Biochemist: The target is a DUF4926 domain-containing protein from Spirochaetia: MALQPGDEKTLNRPTFLHEGVFVIQGTLVRVVEVADGGDEVVVEYTDKEGFPHYIKGIRPEELK

The starting antibody Fv, numbered sequentially along each chain, is: VH: EVQLVESGGGLVQPGGSLRLSCAASGFTDDDYAFSWVRQAPGKGLEWVASITSNGGTTDYADSVKGRFTISADTSKNTAYLQMNSLRAEDTAVYYCARADQGPPNRLLWGQGTLVTVSS VL: DIQMTQSPSSLSASVGDRVTITCRASQDIRDYLAWYQQKPGKAPKLLIYSADSLQSGVPSRFSGSGSGTDFTLTISSLQPEDFATYYCQQLFSDLYTFGQGTKVEIK

The predicted pose of the binder on its target:
Amino acid sequence: MALQPGDEKTLNRPTFLHEGVFVIQGTLVRVVEVADGGDEVVVEYTDKEGFPHYIKGIRPEELK
Amino acid sequence: EVQLVESGGGLVQPGGSLRLSCAASGFTDDDYAFSWVRQAPGKGLEWVASITSNGGTTDYADSVKGRFTISADTSKNTAYLQMNSLRAEDTAVYYCARADQGPPNRLLWGQGTLVTVSS
Amino acid sequence: DIQMTQSPSSLSASVGDRVTITCRASQDIRDYLAWYQQKPGKAPKLLIYSADSLQSGVPSRFSGSGSGTDFTLTISSLQPEDFATYYCQQLFSDLYTFGQGTKVEIK
């Protein structure tokens, strides 16, 4: 199924550091943009303080 | 104050086993990852293994896969590295590192524990 | 796996010099790269994350640049306390590979 904005998924990729936070594998994210062609998406992760972080270049296979 | 303390290092013969511990104190975050990073005498850093707090997802370097097992006991705020079938090339200082998701992001390292594998 | 190659292996420089260390990844790792400083007998210290973002508490003379496969750590004006070995690390894949290190010696 093609990813759509608003979809809620878990990150299925290794833990990484993004914008001063560690994004732990398994973190719940929300798709906010789908790139032309559907090859990549932008996802939103909201931290414990309520600030959104937008992660570009996430591939569909990195979400489950 | 937050701290990581490694323990369990020592002298062991090839083929032997050791279990390293990494005790975390002062942490309250629920989203974190533990990693083991080793450094052979006079050499560079080598990542060994990682485990996440969510679901206990583990990853291993190819050099240790099948011989080492990382685990965590969340009730004790402690990570472990079970090292089996040890080889001379496993001789190193083993650092524990903990990455808290944050904010603020927190990456802490322990002092290291020396493992010597010598025949 | 992703291999990380640092250049040079070592260098000597004078206080006040601009120092540049490079790190090359064997494949595209986007900006998922960190730089560490390690002094003898101590654990590594995170300097730069996401290729160009300065970790809190790190002096502004340190900066990072690059994306994809080629990355650079720059010390704009070398200080005596910057004697150390520097490592890059990729955080793109589950192997979290380090470069082999660059030793910086102060003349």

Structural biologist: Every structure and binding outcome here is a computed prediction rather than a measurement.

Biochemist: True or false: heavy Gly102Asp + heavy Leu107Gly + light Arg30Thr would outperform the starting design.

Structural biologist: False, it is predicted to underperform. Heavy Leu107 originally rests against target Phe22, and light Arg30 hydrogen-bonds to the backbone of target Gly57. Losing those side chains may matter, but the variant has no reliable pose to inspect. The starting design remains the incumbent.

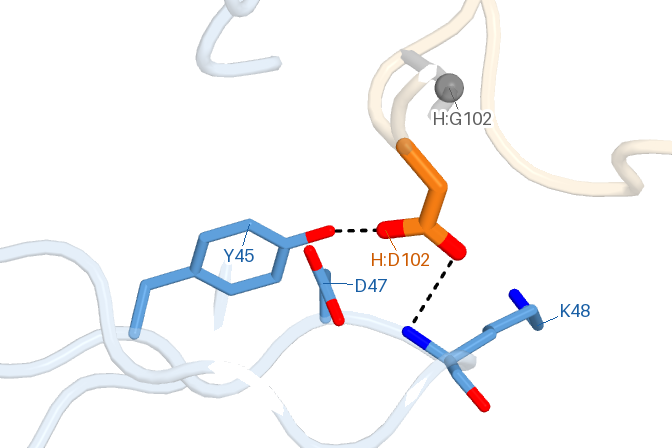
Heavy Gly102Asp with target Tyr45, Asp47 and Lys48; close-ups show old side chains in gray, new ones in orange and target residues in blue. Each close-up shows one of several predicted models, with close polar atoms joined by dashes; the text follows the consensus of the predictions, so the two can differ.

Biochemist: If I introduce heavy Asp59Tyr + heavy Gln101Tyr + light Tyr49Ser, does binding go down?

Structural biologist: Yes, predicted binding drops. Heavy Gln101 hydrogen-bonds to target Thr27, Tyr45 and the Phe22 backbone, a network tyrosine probably cannot reproduce. Light Tyr49 also bonds to the target's Gly20 backbone. The new contacts are uncertain.

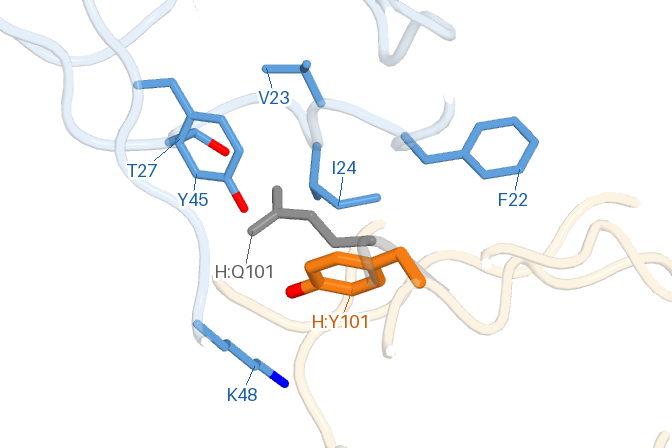
Heavy Gln101Tyr, superimposed on the earlier design's pose, with target Phe22, Thr27 and Tyr45.

Biochemist: Is heavy Ala99Val + heavy Pro103His worse than the incumbent?

Structural biologist: No, it is predicted to be equivalent, so the incumbent stays. Valine keeps alanine's contact with target Phe22, while histidine loses proline's packing against target Asp47 and Glu49. New contacts elsewhere may compensate.

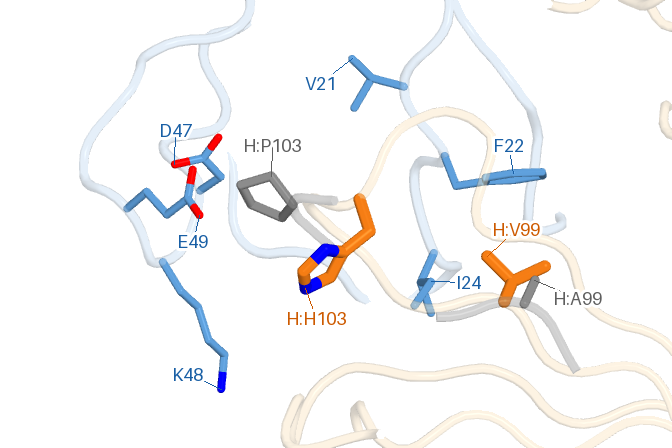
Heavy Ala99Val + heavy Pro103His with target Phe22, Asp47 and Glu49.

Biochemist: Would heavy Ala99Gly + heavy Asn105His help or hurt?

Structural biologist: Hurt, by the prediction. Both original residues lie against target Phe22. Glycine removes a methyl group and histidine adds bulk, which could spoil that fit, though the variant cannot be placed reliably.

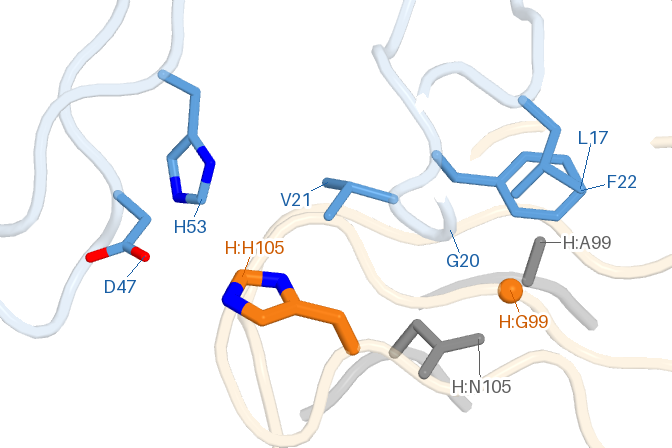
Heavy Ala99Gly + heavy Asn105His with target Gly20, Val21 and Phe22.

Biochemist: With heavy Thr57Gln + heavy Arg106Phe, would binding get stronger?

Structural biologist: No, it is expected to weaken. The original residues only graze target Gln25 and Phe22, respectively, and no dependable pose emerges, so the contacts do not explain this loss.

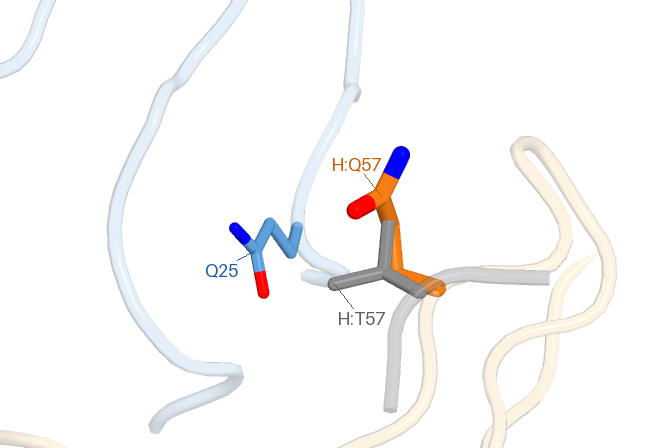
Heavy Thr57Gln with target Gln25.

Biochemist: True or false: heavy Asn105Thr + heavy Arg106Glu would outperform the incumbent.

Structural biologist: False, the prediction is a tie. Threonine keeps asparagine's packing, reaches target Leu17 and bonds to the target's Gly20 backbone, while glutamate stays peripheral. Heavy Gln101 loses its bond to target Tyr45, perhaps offsetting the gains.

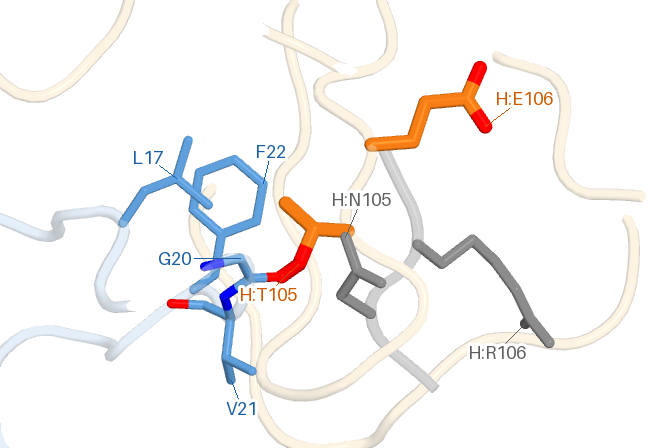
Heavy Asn105Thr + heavy Arg106Glu with target Leu17, Gly20 and Phe22.

Biochemist: If I introduce heavy Asn105Asp + light Tyr32Glu + light Phe92Glu, does binding go down?

Structural biologist: No, predicted binding holds steady, and the starting design stays. Light Glu32 and Glu92 form salt bridges with target Arg13 and Arg59, respectively. The likely price is lost packing at heavy 105 and light 32, plus repulsion between light Glu92 and target Glu62.

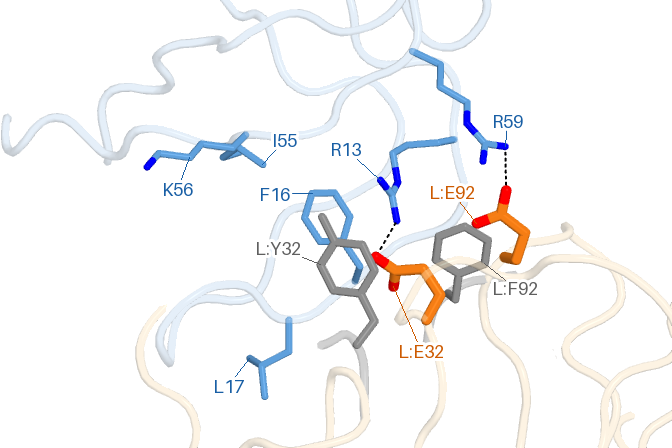
Light Tyr32Glu + light Phe92Glu with target Arg13, Phe16 and Arg59.

Biochemist: Is heavy Ala33Glu + heavy Asn54Gln + light Leu91Tyr worse than the incumbent?

Structural biologist: No, it is predicted to be far better, and becomes the incumbent. The old residues hardly reach the target. Now heavy Glu33 hydrogen-bonds to target Thr15, while light Tyr91 packs against target Phe16 and makes a backbone hydrogen bond to target Arg13. Heavy Gln54 has no stable contact. Longer side chains plausibly bridge gaps, though this trial isolates no single mutation.

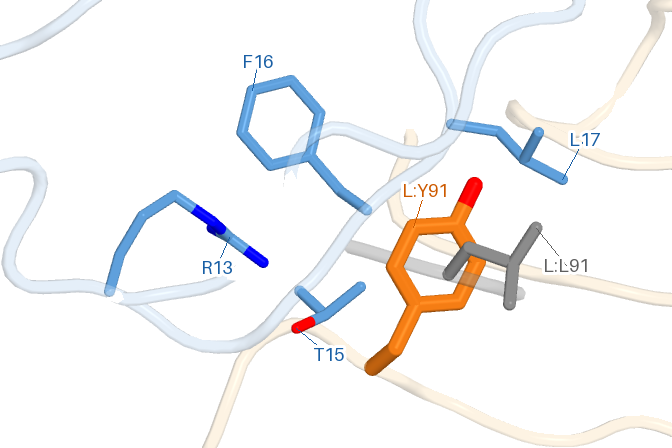
Light Leu91Tyr with target Arg13, Thr15 and Phe16.

Biochemist: Would heavy Asn105Gly + light Tyr32Glu + light Tyr91Leu help or hurt?

Structural biologist: It is predicted to hurt. Both light-chain rings leave target Phe16, and light Glu32 pairs with target Arg13 but sits near the like-charged target Glu62. Heavy Gly105 trades packing for a backbone bond to target Gly20. The new polar contacts apparently cannot repay the lost packing.

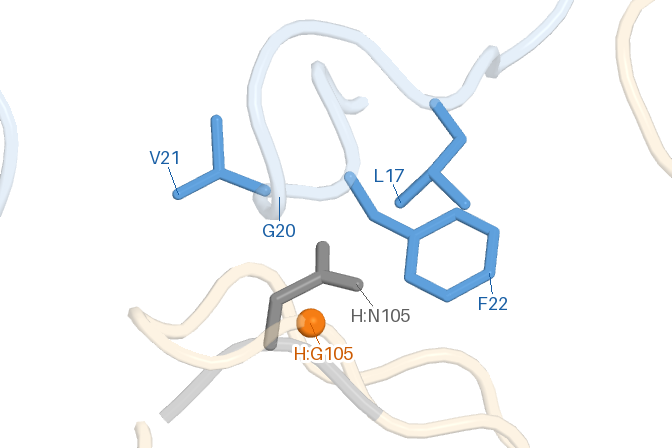
Heavy Asn105Gly with target Gly20, Val21 and Phe22.

Biochemist: With heavy Glu33Asn + light Tyr32Ser, would binding get stronger?

Structural biologist: No, predicted binding weakens sharply. Asparagine may be too short for glutamate's bond to target Thr15, and serine lacks the ring that covers target Arg13 and Phe16. There is no trustworthy pose to confirm either idea.

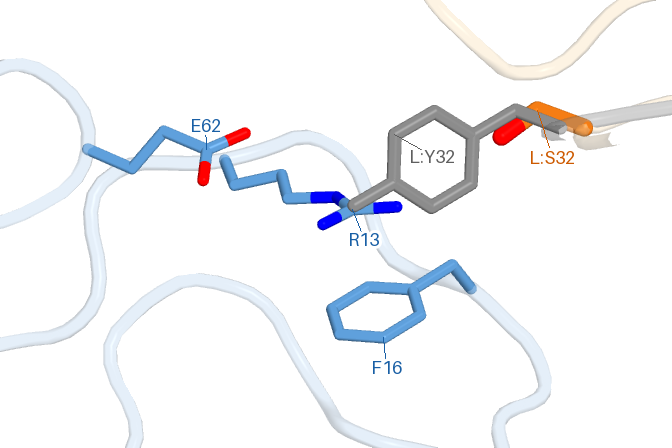
Light Tyr32Ser with target Arg13, Phe16 and Glu62.

Biochemist: True or false: heavy Asp100Glu + light Tyr49Val + light Tyr91Arg would outperform the incumbent.

Structural biologist: False, it is predicted to fall far behind. The tyrosines contacting target Leu17 and Phe16 are gone, and light Arg91 could repel target Arg13, although the variant's placement is unresolved.

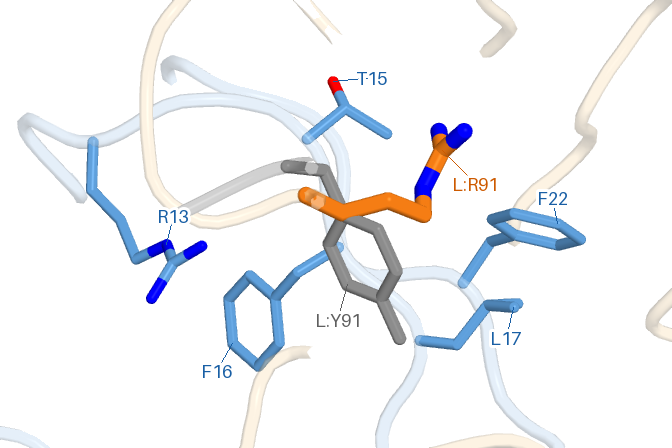
Light Tyr91Arg with target Arg13, Phe16 and Leu17.

Biochemist: If I introduce light Tyr49Ser + light Tyr96Gln, does binding go down?

Structural biologist: Yes, modelled binding drops steeply. Light Ser49 still touches target Leu17 but loses the bond to the target's Gly20 backbone. Light Gln96 gives up both target Pro14 and the bond to the target's Thr15 backbone. Both replacements probably lack the reach.

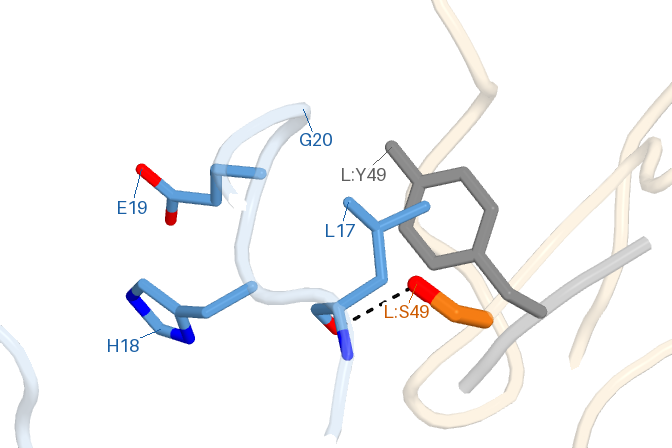
Light Tyr49Ser with target Leu17 and Gly20.

Biochemist: Is heavy Asp29Tyr + heavy Asp100Tyr worse than the incumbent?

Structural biologist: Yes, far worse in the prediction. Here the aspartates only skim target Lys48 and Phe22, respectively, and the new pose is uncertain, so contacts explain little. Heavy Asp29 does pair with target Lys48 in the starting design, so its charge may matter.

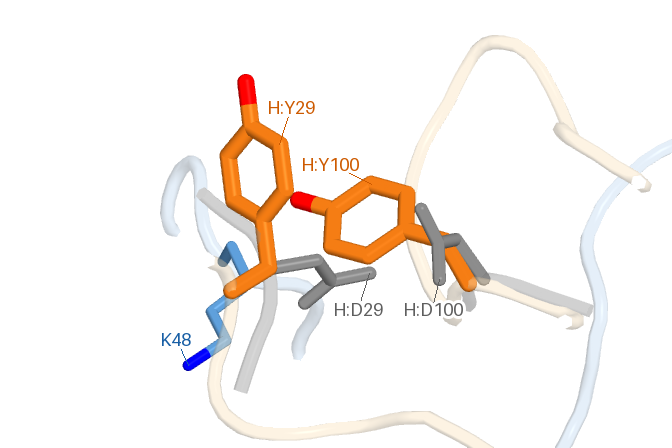
Heavy Asp29Tyr + heavy Asp100Tyr with target Lys48.

Biochemist: Would heavy Thr52Trp + heavy Asn105Trp help or hurt?

Structural biologist: It is expected to hurt badly. Heavy Thr52 fits against target Ile24, and heavy Asn105 against target Val21 and Phe22. Tryptophan may overcrowd either site, though no convincing complex emerges.

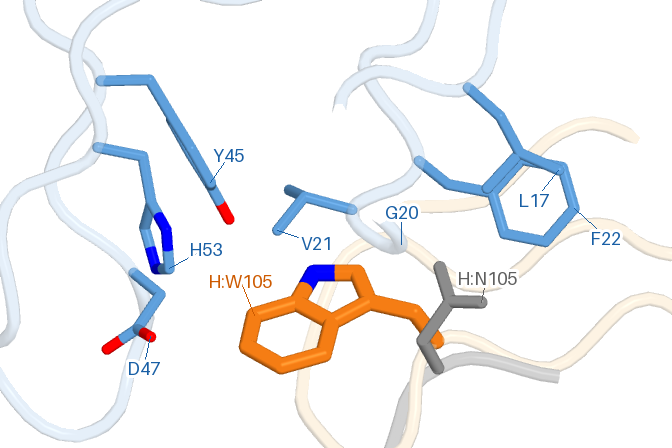
Heavy Asn105Trp with target Gly20, Val21 and Phe22.

Biochemist: With heavy Thr52Ala + light Tyr96Arg, would binding get stronger?

Structural biologist: Yes, predicted binding strengthens, making this the incumbent. Packing at heavy 52 shifts from target Ile24 to Gln25. Light Arg96 keeps contact with target Pro14 and hydrogen-bonds to target Gln25 instead of the Thr15 backbone. Arginine may supply the reach glutamine lacks here, but the two mutations' effects cannot be separated.

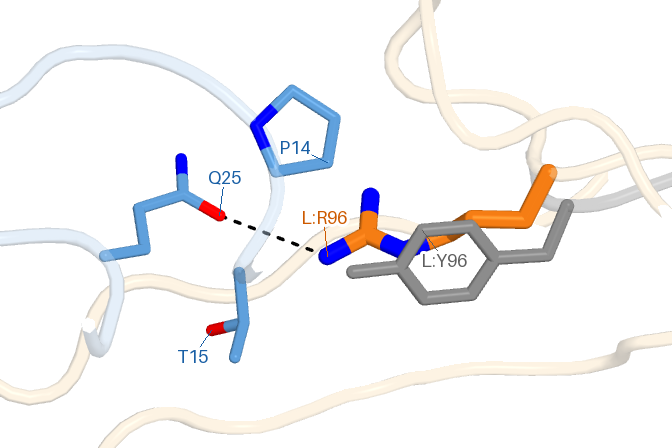
Light Tyr96Arg with target Pro14, Thr15 and Gln25.

Biochemist: True or false: heavy Gly102Asp + light Tyr32Glu would outperform the incumbent.

Structural biologist: False, it is predicted to do far worse. Light Glu32 again swaps aromatic packing for a salt bridge to target Arg13, close to target Glu62. Heavy Asp102 presses on target Asp47 and Lys48, where glycine makes little contact. Meanwhile heavy Asp29 loses its salt bridge to target Lys48, and heavy Gln101 its bonds to target Phe22 and Tyr45. Either mutation could be responsible.

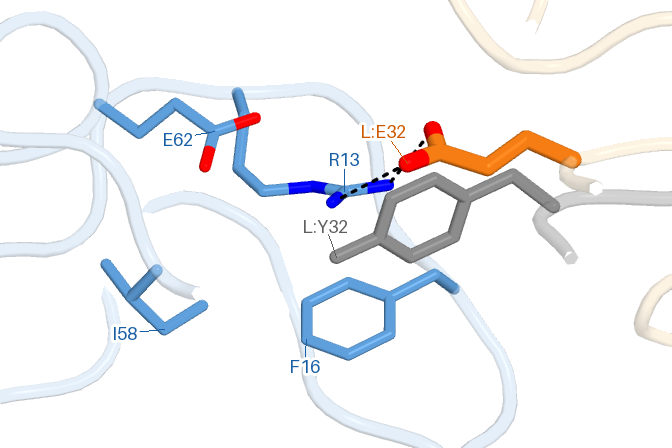
Light Tyr32Glu with target Arg13, Phe16 and Glu62.

Biochemist: If I introduce heavy Gly55Asp + light Phe92His, does binding go down?

Structural biologist: No, predicted binding goes up, giving a new incumbent. Where glycine has no lasting contact, heavy Asp55 hydrogen-bonds to target Gln25 and forms a salt bridge with target Lys64. Heavy Gln54 now bonds to target Thr27, and heavy Asp31 pairs with target Lys48. These gains seem to outweigh losing phenylalanine's packing against target Arg59.

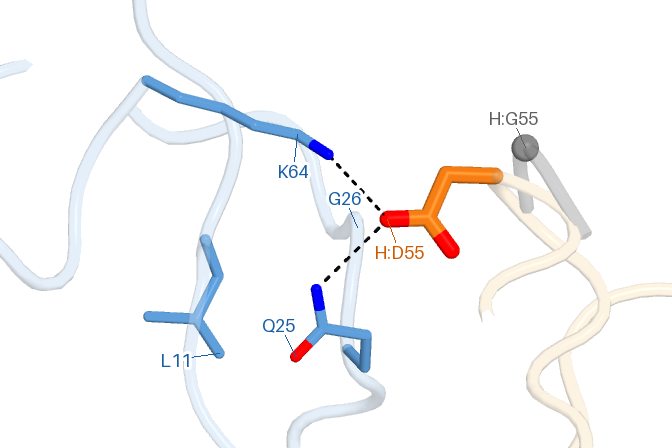
Heavy Gly55Asp with target Gln25, Gly26 and Lys64.

Biochemist: Is heavy Asp100Ala + heavy Pro103Leu + heavy Arg106Met worse than the incumbent?

Structural biologist: Yes, it is predicted to be worse. Heavy 100 and 106 stay peripheral, while leucine loses proline's packing along target Asp47, Lys48 and Glu49. The variant with histidine there sheds similar packing yet ties, so other losses may contribute: the bonds from heavy Asp55 to target Gln25 and heavy Gln101 to target Tyr45.

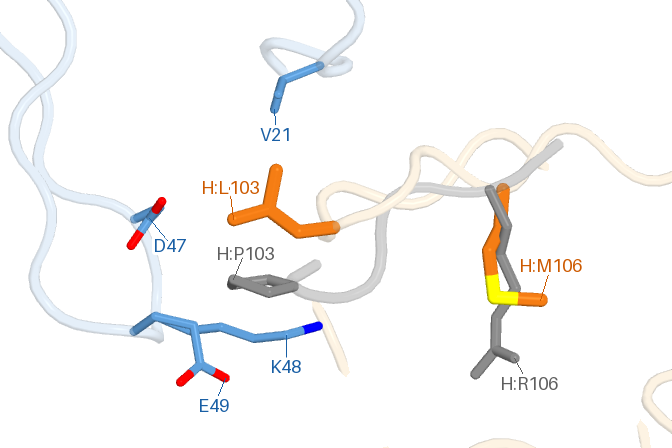
Heavy Pro103Leu + heavy Arg106Met with target Val21, Asp47, Lys48 and Glu49.

Biochemist: Which design is best overall?

Structural biologist: The one carrying heavy Ala33Glu + heavy Thr52Ala + heavy Asn54Gln + heavy Gly55Asp + light Leu91Tyr + light Phe92His + light Tyr96Arg. It has a confidently modelled interface and is predicted to bind far better than the start.

Its sequence is: VH: EVQLVESGGGLVQPGGSLRLSCAASGFTDDDYEFSWVRQAPGKGLEWVASIASQDGTTDYADSVKGRFTISADTSKNTAYLQMNSLRAEDTAVYYCARADQGPPNRLLWGQGTLVTVSS VL: DIQMTQSPSSLSASVGDRVTITCRASQDIRDYLAWYQQKPGKAPKLLIYSADSLQSGVPSRFSGSGSGTDFTLTISSLQPEDFATYYCQQYHSDLRTFGQGTKVEIK

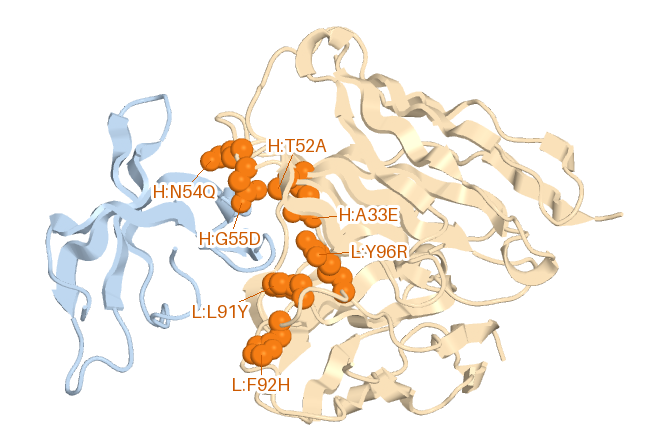
The final complex, with the target in pale blue, the binder in pale orange and side chains that differ from the start as orange spheres.

Biochemist: What does this target want from a binder?

Structural biologist: The mutations come in groups, so individual preferences are inferences. The predictions favor tyrosines at light 32 and 91 against target Arg13 and Phe16, and at light 49 beside target Leu17 and Gly20. Around target Phe22, they favor modest side chains at heavy 99 and 105, and keeping heavy Leu107 and the hydrogen-bonding heavy Gln101.

They also favor acids with suitable partners: heavy Glu33 for target Thr15, heavy Asp55 for target Gln25 and Lys64, and heavy Asp29 and Asp31 for target Lys48. Near target Gln25, a small heavy 52 does well together with light Arg96, although that arginine is not among the final design's main contacts.

The predictions argue against bulky rings at heavy 52 and 105, shortening the light-chain contact tyrosines, and trading aromatic packing for an acid near target Glu62, even when it gains a salt bridge.